Substitutions in a nanobody against a Nocardia NIPSNAP family protein

The target is a NIPSNAP family protein from Nocardia, or possibly one domain of it: MITCVVEYVIDARKIDAFERFASRWMELVERHGGTHHGYFLPAEGASDKALALFSFSSLAAYEEYRTHFGTDPDFVDADRIRDESGCVLRYERTFMRPLLPGGSR

The starting binder is this nanobody, numbered sequentially along its chain: QVQLQESGGGLVQAGGSLRLTCALSERTANGYKLGWFRQPPGKEREFVASLYPLISSAHYTDSVKGRFTISRDNAENTLYLQMNSLKTEDTAVYYCAARTIDPDSPRGPFDYWGQGTQVTVSS

Predicted structure:
């Protein structure tokens, strides 16, 4: 199992658009064989940082999920929210091996 | 790395038309989400239009809807913006942009930008 960690820098003035994007994206990840662990939004401290974590069984499963980005209309619709609002200024993606409570099942 | 180069800008009277062209250096544009942005004088860069090439899904900001058309030529790896019924408020530097369709790209929503082409609409 591999976890994709996405660190966002967002435009805090556009947090509502970011939340709409994130809500749609969580459903799409689940539909395409991933497990989404949630988006984590600013609360205390930096106003412009957000985090998302989702997992796939392998990098190969992640690569298959990626093939739908340009062709699944629901992905396109969700991605349009992000780009047209400008709510995401940049992001970084890191793949990590999860070590979770309740262990390695 | 993809490089982008805009052309087709210029001076036009209100009500006129222009077609902007964006050449992409990479042959396979299907792996990229494509877009046009503009920066009016003294203002921040703003979204104009986007295209997902594989499904020909296009979207436009409200102020240009019905007047502008985004399209591309798969064979020539070229993106277009047809601008009709131009208004003085359309005056801006226009930029084409590209991003891998993978929205988890490490750089941002659009990773590659052209240098811009000036469009000036006179009354």
């Amino acid at each position: 199992m591999i976890t994709c960690v996405v660190e966002y820098v967002i435009d805090a003035r556009k947090i509502d658009a970011f939340e709409r994007f994130a809500s749609r994206w969580m459903e799409l990840v689940e539909r395409h064989g991933g497990t989404h662990h949630g988006y984590f939004l600013p609360a205390e401290g930096a106003s412009d940082k957000a985090l998302a974590l989702f997992s796939f069984s392998s990098l190969a499963a992640y690569e298959e999920y990626r093939t739908h980005f340009g062709t699944d209309p629901d992905f396109v619709d969700a991605d349009r929210i992000r780009d047209e609002s400008g709510c995401v200024l940049r992001y970084e993606r890191t793949f990590m091996r999860p070590l979770l409570p309740g262990g390695s099942r | 790395q993809v490089q982008l180069q805009e052309s087709g800008g210029g001076l036009v009277q209100a009500g006129g038309s222009l077609r902007l062209t964006c050449a992409l250096s990479e042959r396979t544009a299907n792996g990229y989400k494509l877009g046009w942005f503009r920066q009016p004088p003294g203002k921040e860069r703003e979204f104009v239009a986007s295209l997902y090439p594989l499904i020909s899904s296009a979207h436009y900001t409200d102020s240009v809807k019905g007047r502008f058309t985004i399209s591309r030529d798969n064979a020539e790896n070229t993106l277009y913006l047809q601008m009709n019924s131009l208004k003085t408020e359309d005056t801006a530097v226009y930029y084409c942009a590209a991003r891998t369709i993978d929205p988890d790209s490490p750089r941002g929503p659009f990773d590659y930008w052209g240098q811009g082409t000036q469009v000036t609409v006179s009354s």

All structures and outcomes here are computed, and none has been confirmed by experiment.

With I101F, in CDR3, the predicted hold of the binder on the target is about the same. Ile101 packs against Phe69 and Gly70 of the target, where a helix gives way to a loop, while the larger phenylalanine rests only on Gly70. The extra bulk brings no new contact, and the starting design remains the running best.

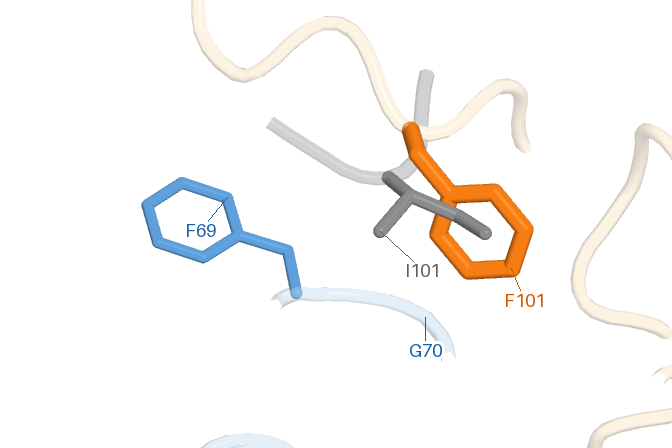
I101F beside target Phe69 and Gly70, with the old side chain in gray, the new one in orange and target residues in blue. The close-ups each come from a single predicted structure, whose polar contacts are dashed; the text follows the consensus of the predictions, so the two can differ.

When R107S is introduced into CDR3, predicted binding is weakened. Arg107 only grazes Leu89 and Tyr91 on a target strand, yet the serine variant cannot be placed on the target with confidence. Such light contact does not explain the loss. Arg107 stays.

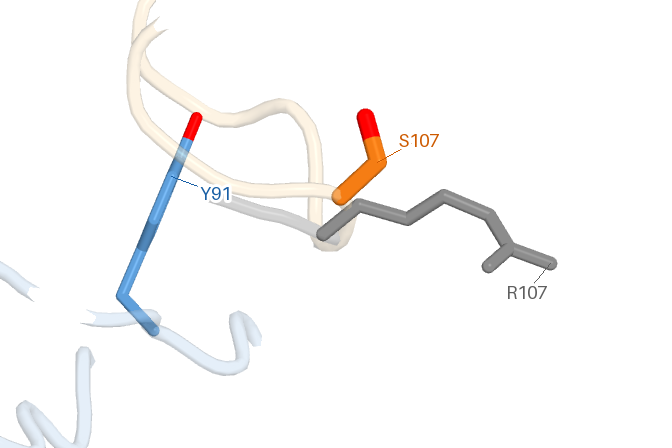
R107S near Tyr91 of the target.

The likely effect of P109V, also in CDR3, is that binding gets neither stronger nor weaker. Pro109 lies against the target's helical Asp83, whereas valine settles on target Val88 and Tyr91, and the binder's Asp104 gains a hydrogen bond to target Tyr65. Framework Glu44, however, approaches the like charge of target Asp11. These changes may offset one another, and proline is retained.

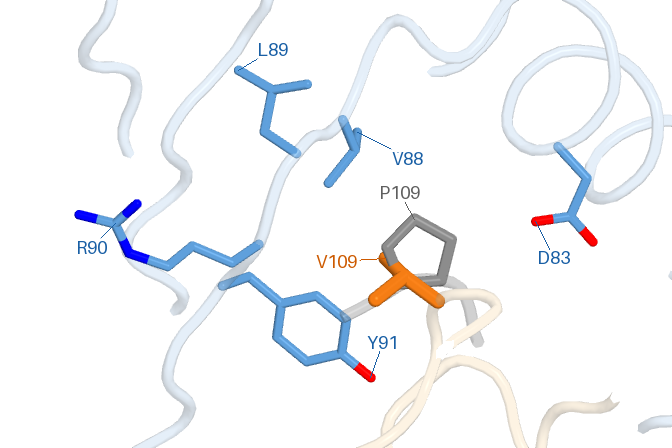
P109V with target Asp83, Val88 and Tyr91.

In the F110Y variant, modelled recognition of the target is intact. Phe110 in CDR3 packs on target Asp83, but the tyrosine finds no lasting partner, and framework Phe47 takes up contact with that aspartate. The binder's Pro103 also shifts from target Trp25, Arg82 and Tyr91 toward Arg66 and Arg93. The rearrangement brings no net gain and is not kept.

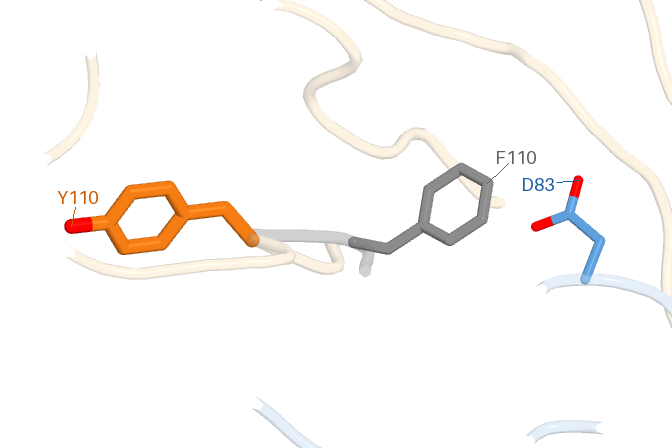
F110Y next to the target's Asp83.

With P103E, the predicted hold on the target tightens. Pro103 in CDR3 packs against target Trp25 and Phe69, and its backbone hydrogen-bonds to Arg82 and Tyr91. Glutamate keeps the packing, extends it to Tyr91 and retains the backbone bond to that residue. The bond to Arg82 goes, as do the salt bridge from binder Asp102 to target Arg66 and the hydrogen bond from binder Asp104 to target Tyr62. An acid may suit this arginine-rich area, though the contacts do not clearly account for the gain. This variant becomes the running best.

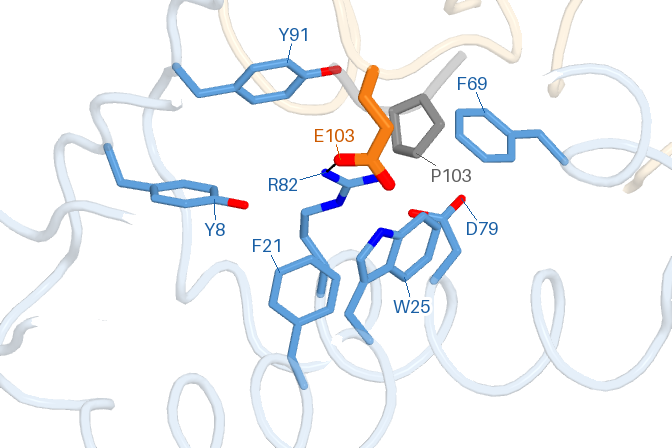
P103E among target Trp25, Phe69, Arg82 and Tyr91.

When P106L is introduced into the running best, predicted binding is left essentially unchanged. Pro106 in CDR3 brushes target Arg90 and Tyr91, and leucine brushes only Tyr91. A larger nonpolar side chain seems to find little to do here, so Pro106 stays.

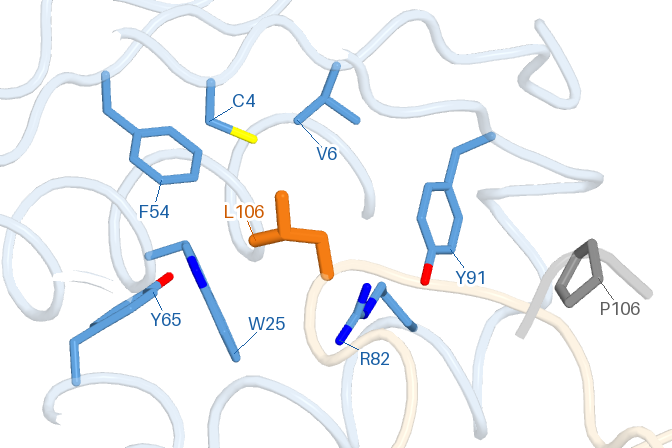
P106L with target Trp25, Tyr65, Arg82 and Tyr91, the old binder laid onto the new pose.

The likely effect of I101L is that binding stays about level. Leucine has the volume of isoleucine but branches farther from the backbone, and it keeps contact with target Gly70 while leaving Phe69. That contact with Phe69 appears to count for little, and the running best is unchanged.

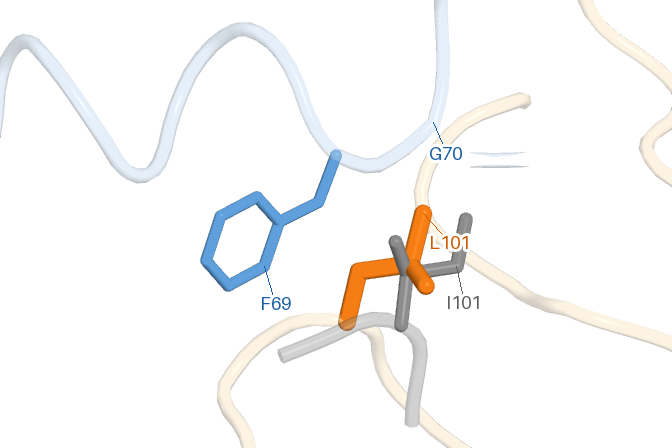
I101L beside target Phe69 and Gly70.

In the I55N variant, modelled recognition of the target is poorer. Ile55 in CDR2 packs against Thr71 in a target loop, and with asparagine the complex has no reliable arrangement. A polar amide is plausibly a poor replacement for a hydrocarbon side chain on this surface. Isoleucine is retained.

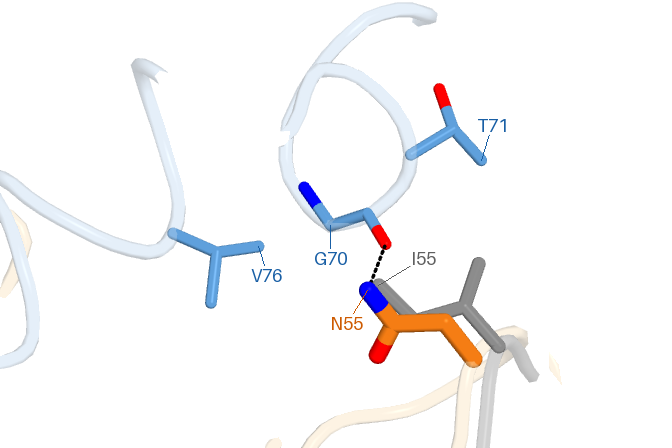
I55N near target Gly70, Thr71 and Val76.

With G108F+P109E, the predicted hold on the target loosens sharply. In CDR3, Gly108 skims target Leu89 and Arg90, while Pro109 now packs on target Arg82, Val88 and Leu89. The variant has no dependable docking position. Glutamate might be unwelcome on a partly nonpolar patch near target Asp83, but the two substitutions cannot be judged separately. Neither is kept.

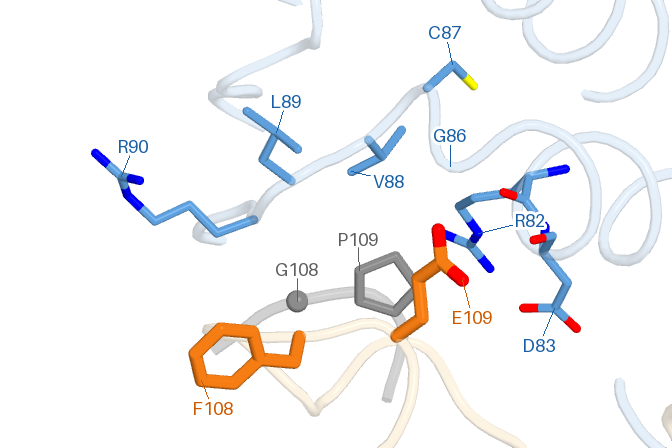
G108F+P109E with target Arg82, Asp83, Val88, Leu89 and Arg90.

When I101F is introduced into the running best, which now carries Glu103, predicted binding is improved. This time phenylalanine keeps the packing of isoleucine on both Phe69 and Gly70 of the target, and its backbone adds a hydrogen bond to target Arg66. The binder's Arg99 exchanges its salt bridge with target Asp79 for a hydrogen bond to Tyr91. Binder Tyr52 leaves target Gly70, and binder Lys33 nears the like charge of target Arg82. Since I101F made no difference in the starting design, Glu103 probably changes how the loop presents the ring. The substitution is carried forward.

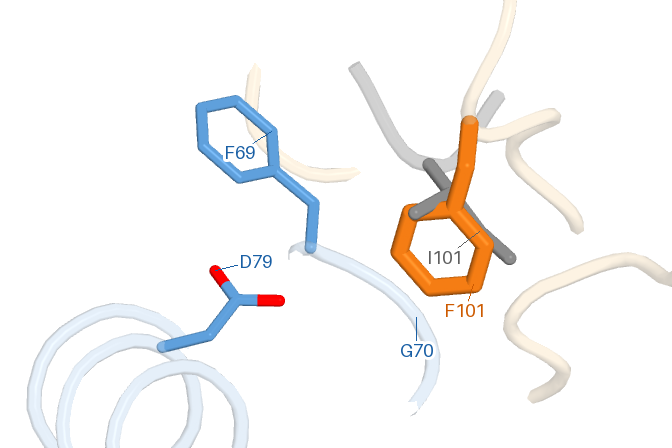
I101F with target Phe69, Gly70 and Asp79.

The likely effect of L54S, in CDR2, is that binding gets much weaker. Leu54 packs on target Thr71, whereas serine hydrogen-bonds to the backbone of target Gly70. The binder's Pro109 also loses contact with target Arg82. A small polar group apparently cannot make up for the surface that leucine covers, and Leu54 stays.

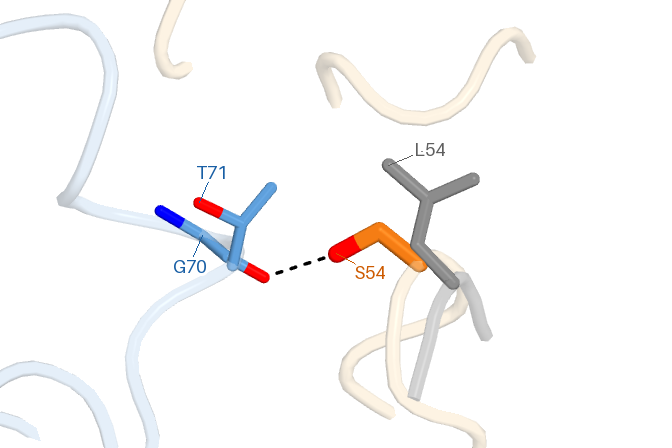
L54S beside Gly70 and Thr71 of the target.

In the Y52H variant, modelled recognition of the target is far poorer. Tyr52 in CDR2 lies against Val76 and Asp79 on a target helix and hydrogen-bonds to Asp79. With histidine, the binder's position becomes uncertain. The smaller ring probably cannot supply both the packing and the reach of the tyrosine hydroxyl, and the substitution is dropped.

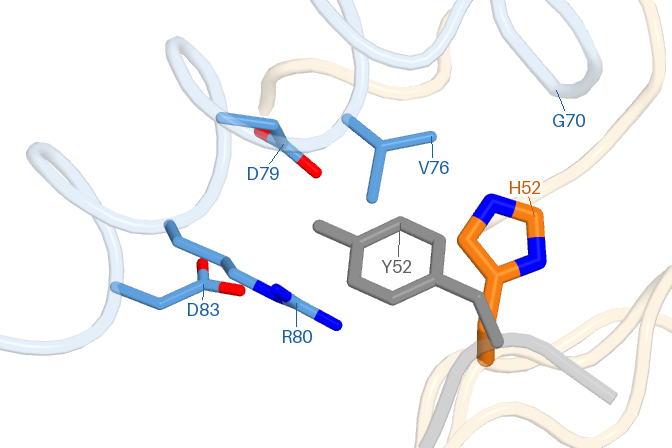
Y52H facing target Val76, Asp79, Arg80 and Asp83.

With P109D, the predicted hold on the target loosens greatly. Pro109 packs on target Arg82, but aspartate forms no salt bridge there and merely grazes target Tyr91. The binder's Arg99 returns from target Tyr91 to Asp79, and binder Lys33 stops packing on target Asp83. Even relief of the like-charge approach between binder Glu44 and target Asp11 does not compensate. An acid at 109 seems ill suited, which may also bear on G108F+P109E. Proline is retained.

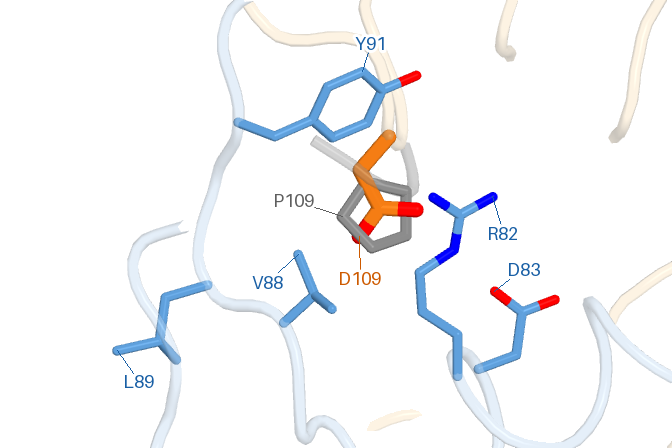
P109D among target Arg82, Asp83, Val88 and Tyr91.

When R107S+G108Y is introduced into the running best, predicted binding is improved. Ser107 keeps the backbone-to-backbone hydrogen bond that Arg107 now makes with target Tyr91, and also packs against that residue. Tyr108 lies on target Arg90, offering a broad ring where glycine hardly made contact. Tyr32 in CDR1 takes over target Phe69 and Gly70 from the binder's Phe101, and binder Glu103 packs on target Arg66. R107S alone was unfavorable, but in a different background, so neither substitution can claim the gain. Both are carried forward.

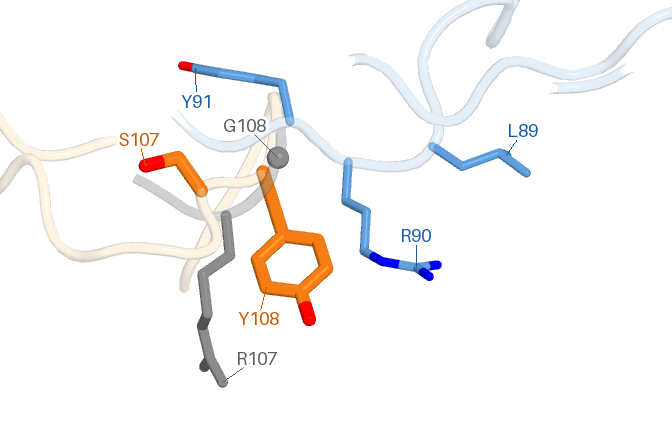
R107S+G108Y along target Leu89, Arg90 and Tyr91.

The likely effect of P109V in this new background is that binding gets weaker. Valine packs on target Arg82 and Val88 just as proline does. Farther away, binder Glu103 loses its packing and salt bridge with target Arg66, and His59 in CDR2 loses a hydrogen bond to target Glu84. Valine was tolerated in the starting design, so the remodelled loop may depend more on the rigidity of proline. Pro109 stays.

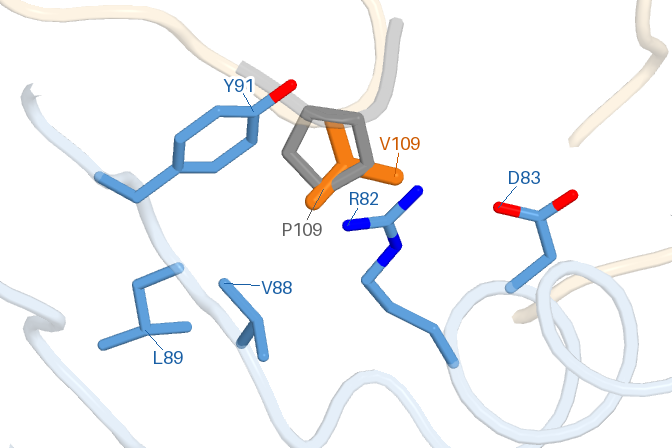
P109V with target Arg82, Asp83 and Val88.

In the E103P+P109V variant, modelled recognition of the target is much poorer, and no trustworthy placement emerges. The running best uses Glu103 for salt bridges with target Arg66 and Arg93, which proline cannot form, and Pro109 for packing on target Arg82 and Val88. The drop exceeds that of P109V alone, suggesting that the glutamate matters in this loop. Both substitutions are discarded.

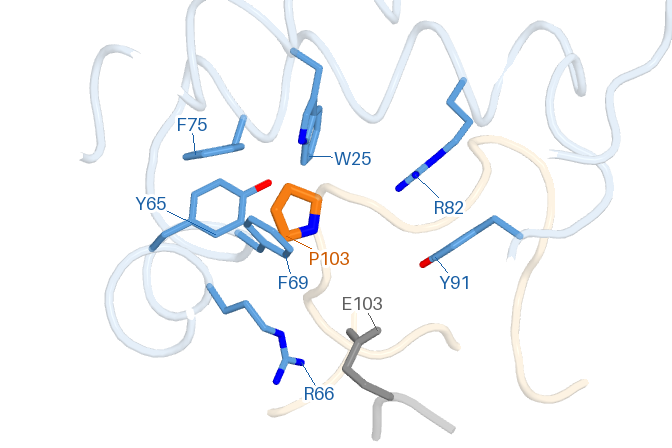
E103P near target Trp25, Arg66, Phe69 and Tyr91, the variant laid onto the earlier design's pose.

With L54S in the current running best, the predicted hold on the target loosens. Serine again trades packing on target Thr71 for a hydrogen bond to the Gly70 backbone. Binder Tyr52, Ile55 and Phe101 gain contacts with target Asp83, Val76 and Phe69, respectively, but binder Tyr32 leaves target Phe69 and Gly70, and binder Glu103 stops packing on target Arg66. The penalty is smaller than before, yet both backgrounds favor leucine, which is kept.

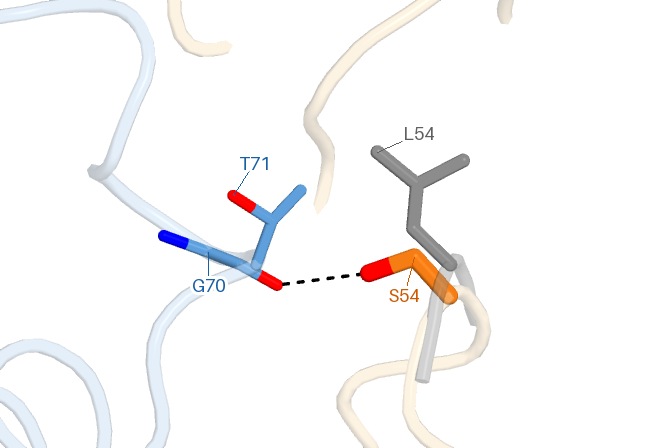
L54S next to target Gly70 and Thr71.

When R99K is introduced into CDR3, predicted binding is improved. Lysine preserves both the positive charge and the hydrogen bond to target Tyr91, while the binder's His59 gives up its bond to target Glu84 and packs on Val76. The slimmer side chain may fit more easily, though these small shifts leave the reason unclear. This variant becomes the running best.

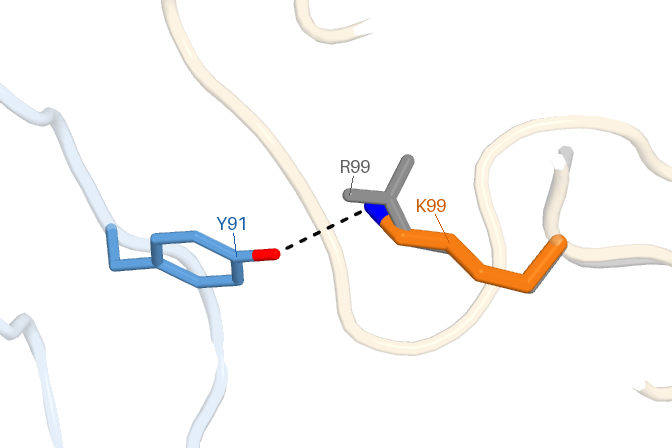
R99K beside the target's Tyr91.

The likely effect of S105T is that binding gets neither stronger nor weaker. Ser105 in CDR3 only just reaches Glu92 on the target strand, and threonine, with its extra methyl group, packs against it. The added contact brings no evident benefit, so serine stays.

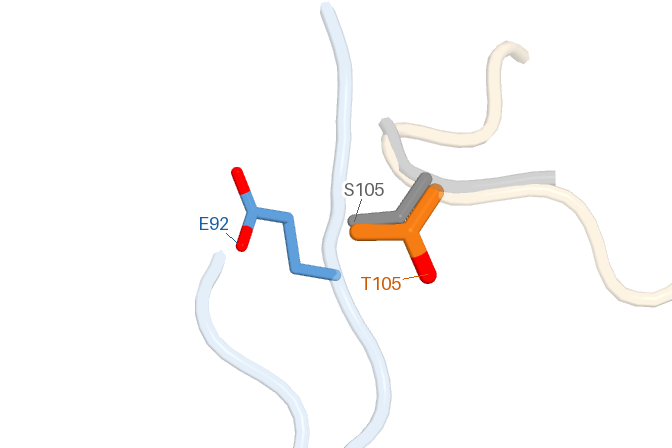
S105T next to the target's Glu92.

The best design overall carries R99K+I101F+P103E+R107S+G108Y. Its interface is modelled with confidence, and it is predicted to bind far better than the starting nanobody.

Its sequence is: QVQLQESGGGLVQAGGSLRLTCALSERTANGYKLGWFRQPPGKEREFVASLYPLISSAHYTDSVKGRFTISRDNAENTLYLQMNSLKTEDTAVYYCAAKTFDEDSPSYPFDYWGQGTQVTVSS

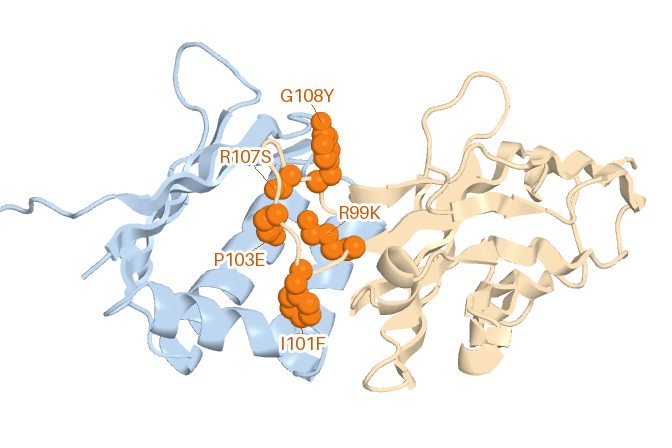
The whole final complex, with the target in pale blue, the binder in pale orange and the side chains that differ from the start as orange spheres.

The predictions favor a binder that covers the target's helical face and the strand beside it. Against target Thr71 and Val76, CDR2 does best with nonpolar Leu54 and Ile55, together with Tyr52, whose hydroxyl reaches target Asp79. Binder Lys33 pairs with the acidic Asp79 and Asp83 of the target, His59 hydrogen-bonds to target Arg80, and the rings of binder Tyr32, Phe47 and Phe110 rest on target Phe69 and Gly70, Glu84 and Asp83, respectively. Of these supporting positions, only 110 was varied.

In CDR3, the predictions favor an acid at 103 between target Arg66 and Arg93, phenylalanine at 101 once that acid is present, and lysine at 99 to hydrogen-bond with target Tyr91. Ser107 and Tyr108, supported only as a pair, follow the target strand at Tyr91 and Arg90, and proline at 109 suits target Arg82 and Val88. Extra bulk at 105 or 106 offers no predicted gain. The choices to avoid are serine at 54, asparagine at 55, histidine at 52, an acid at 109 and, in the remodelled loop, valine at 109. Because the same CDR3 substitution can fare differently as its neighbors change, each preference is best read together with the rest of the loop.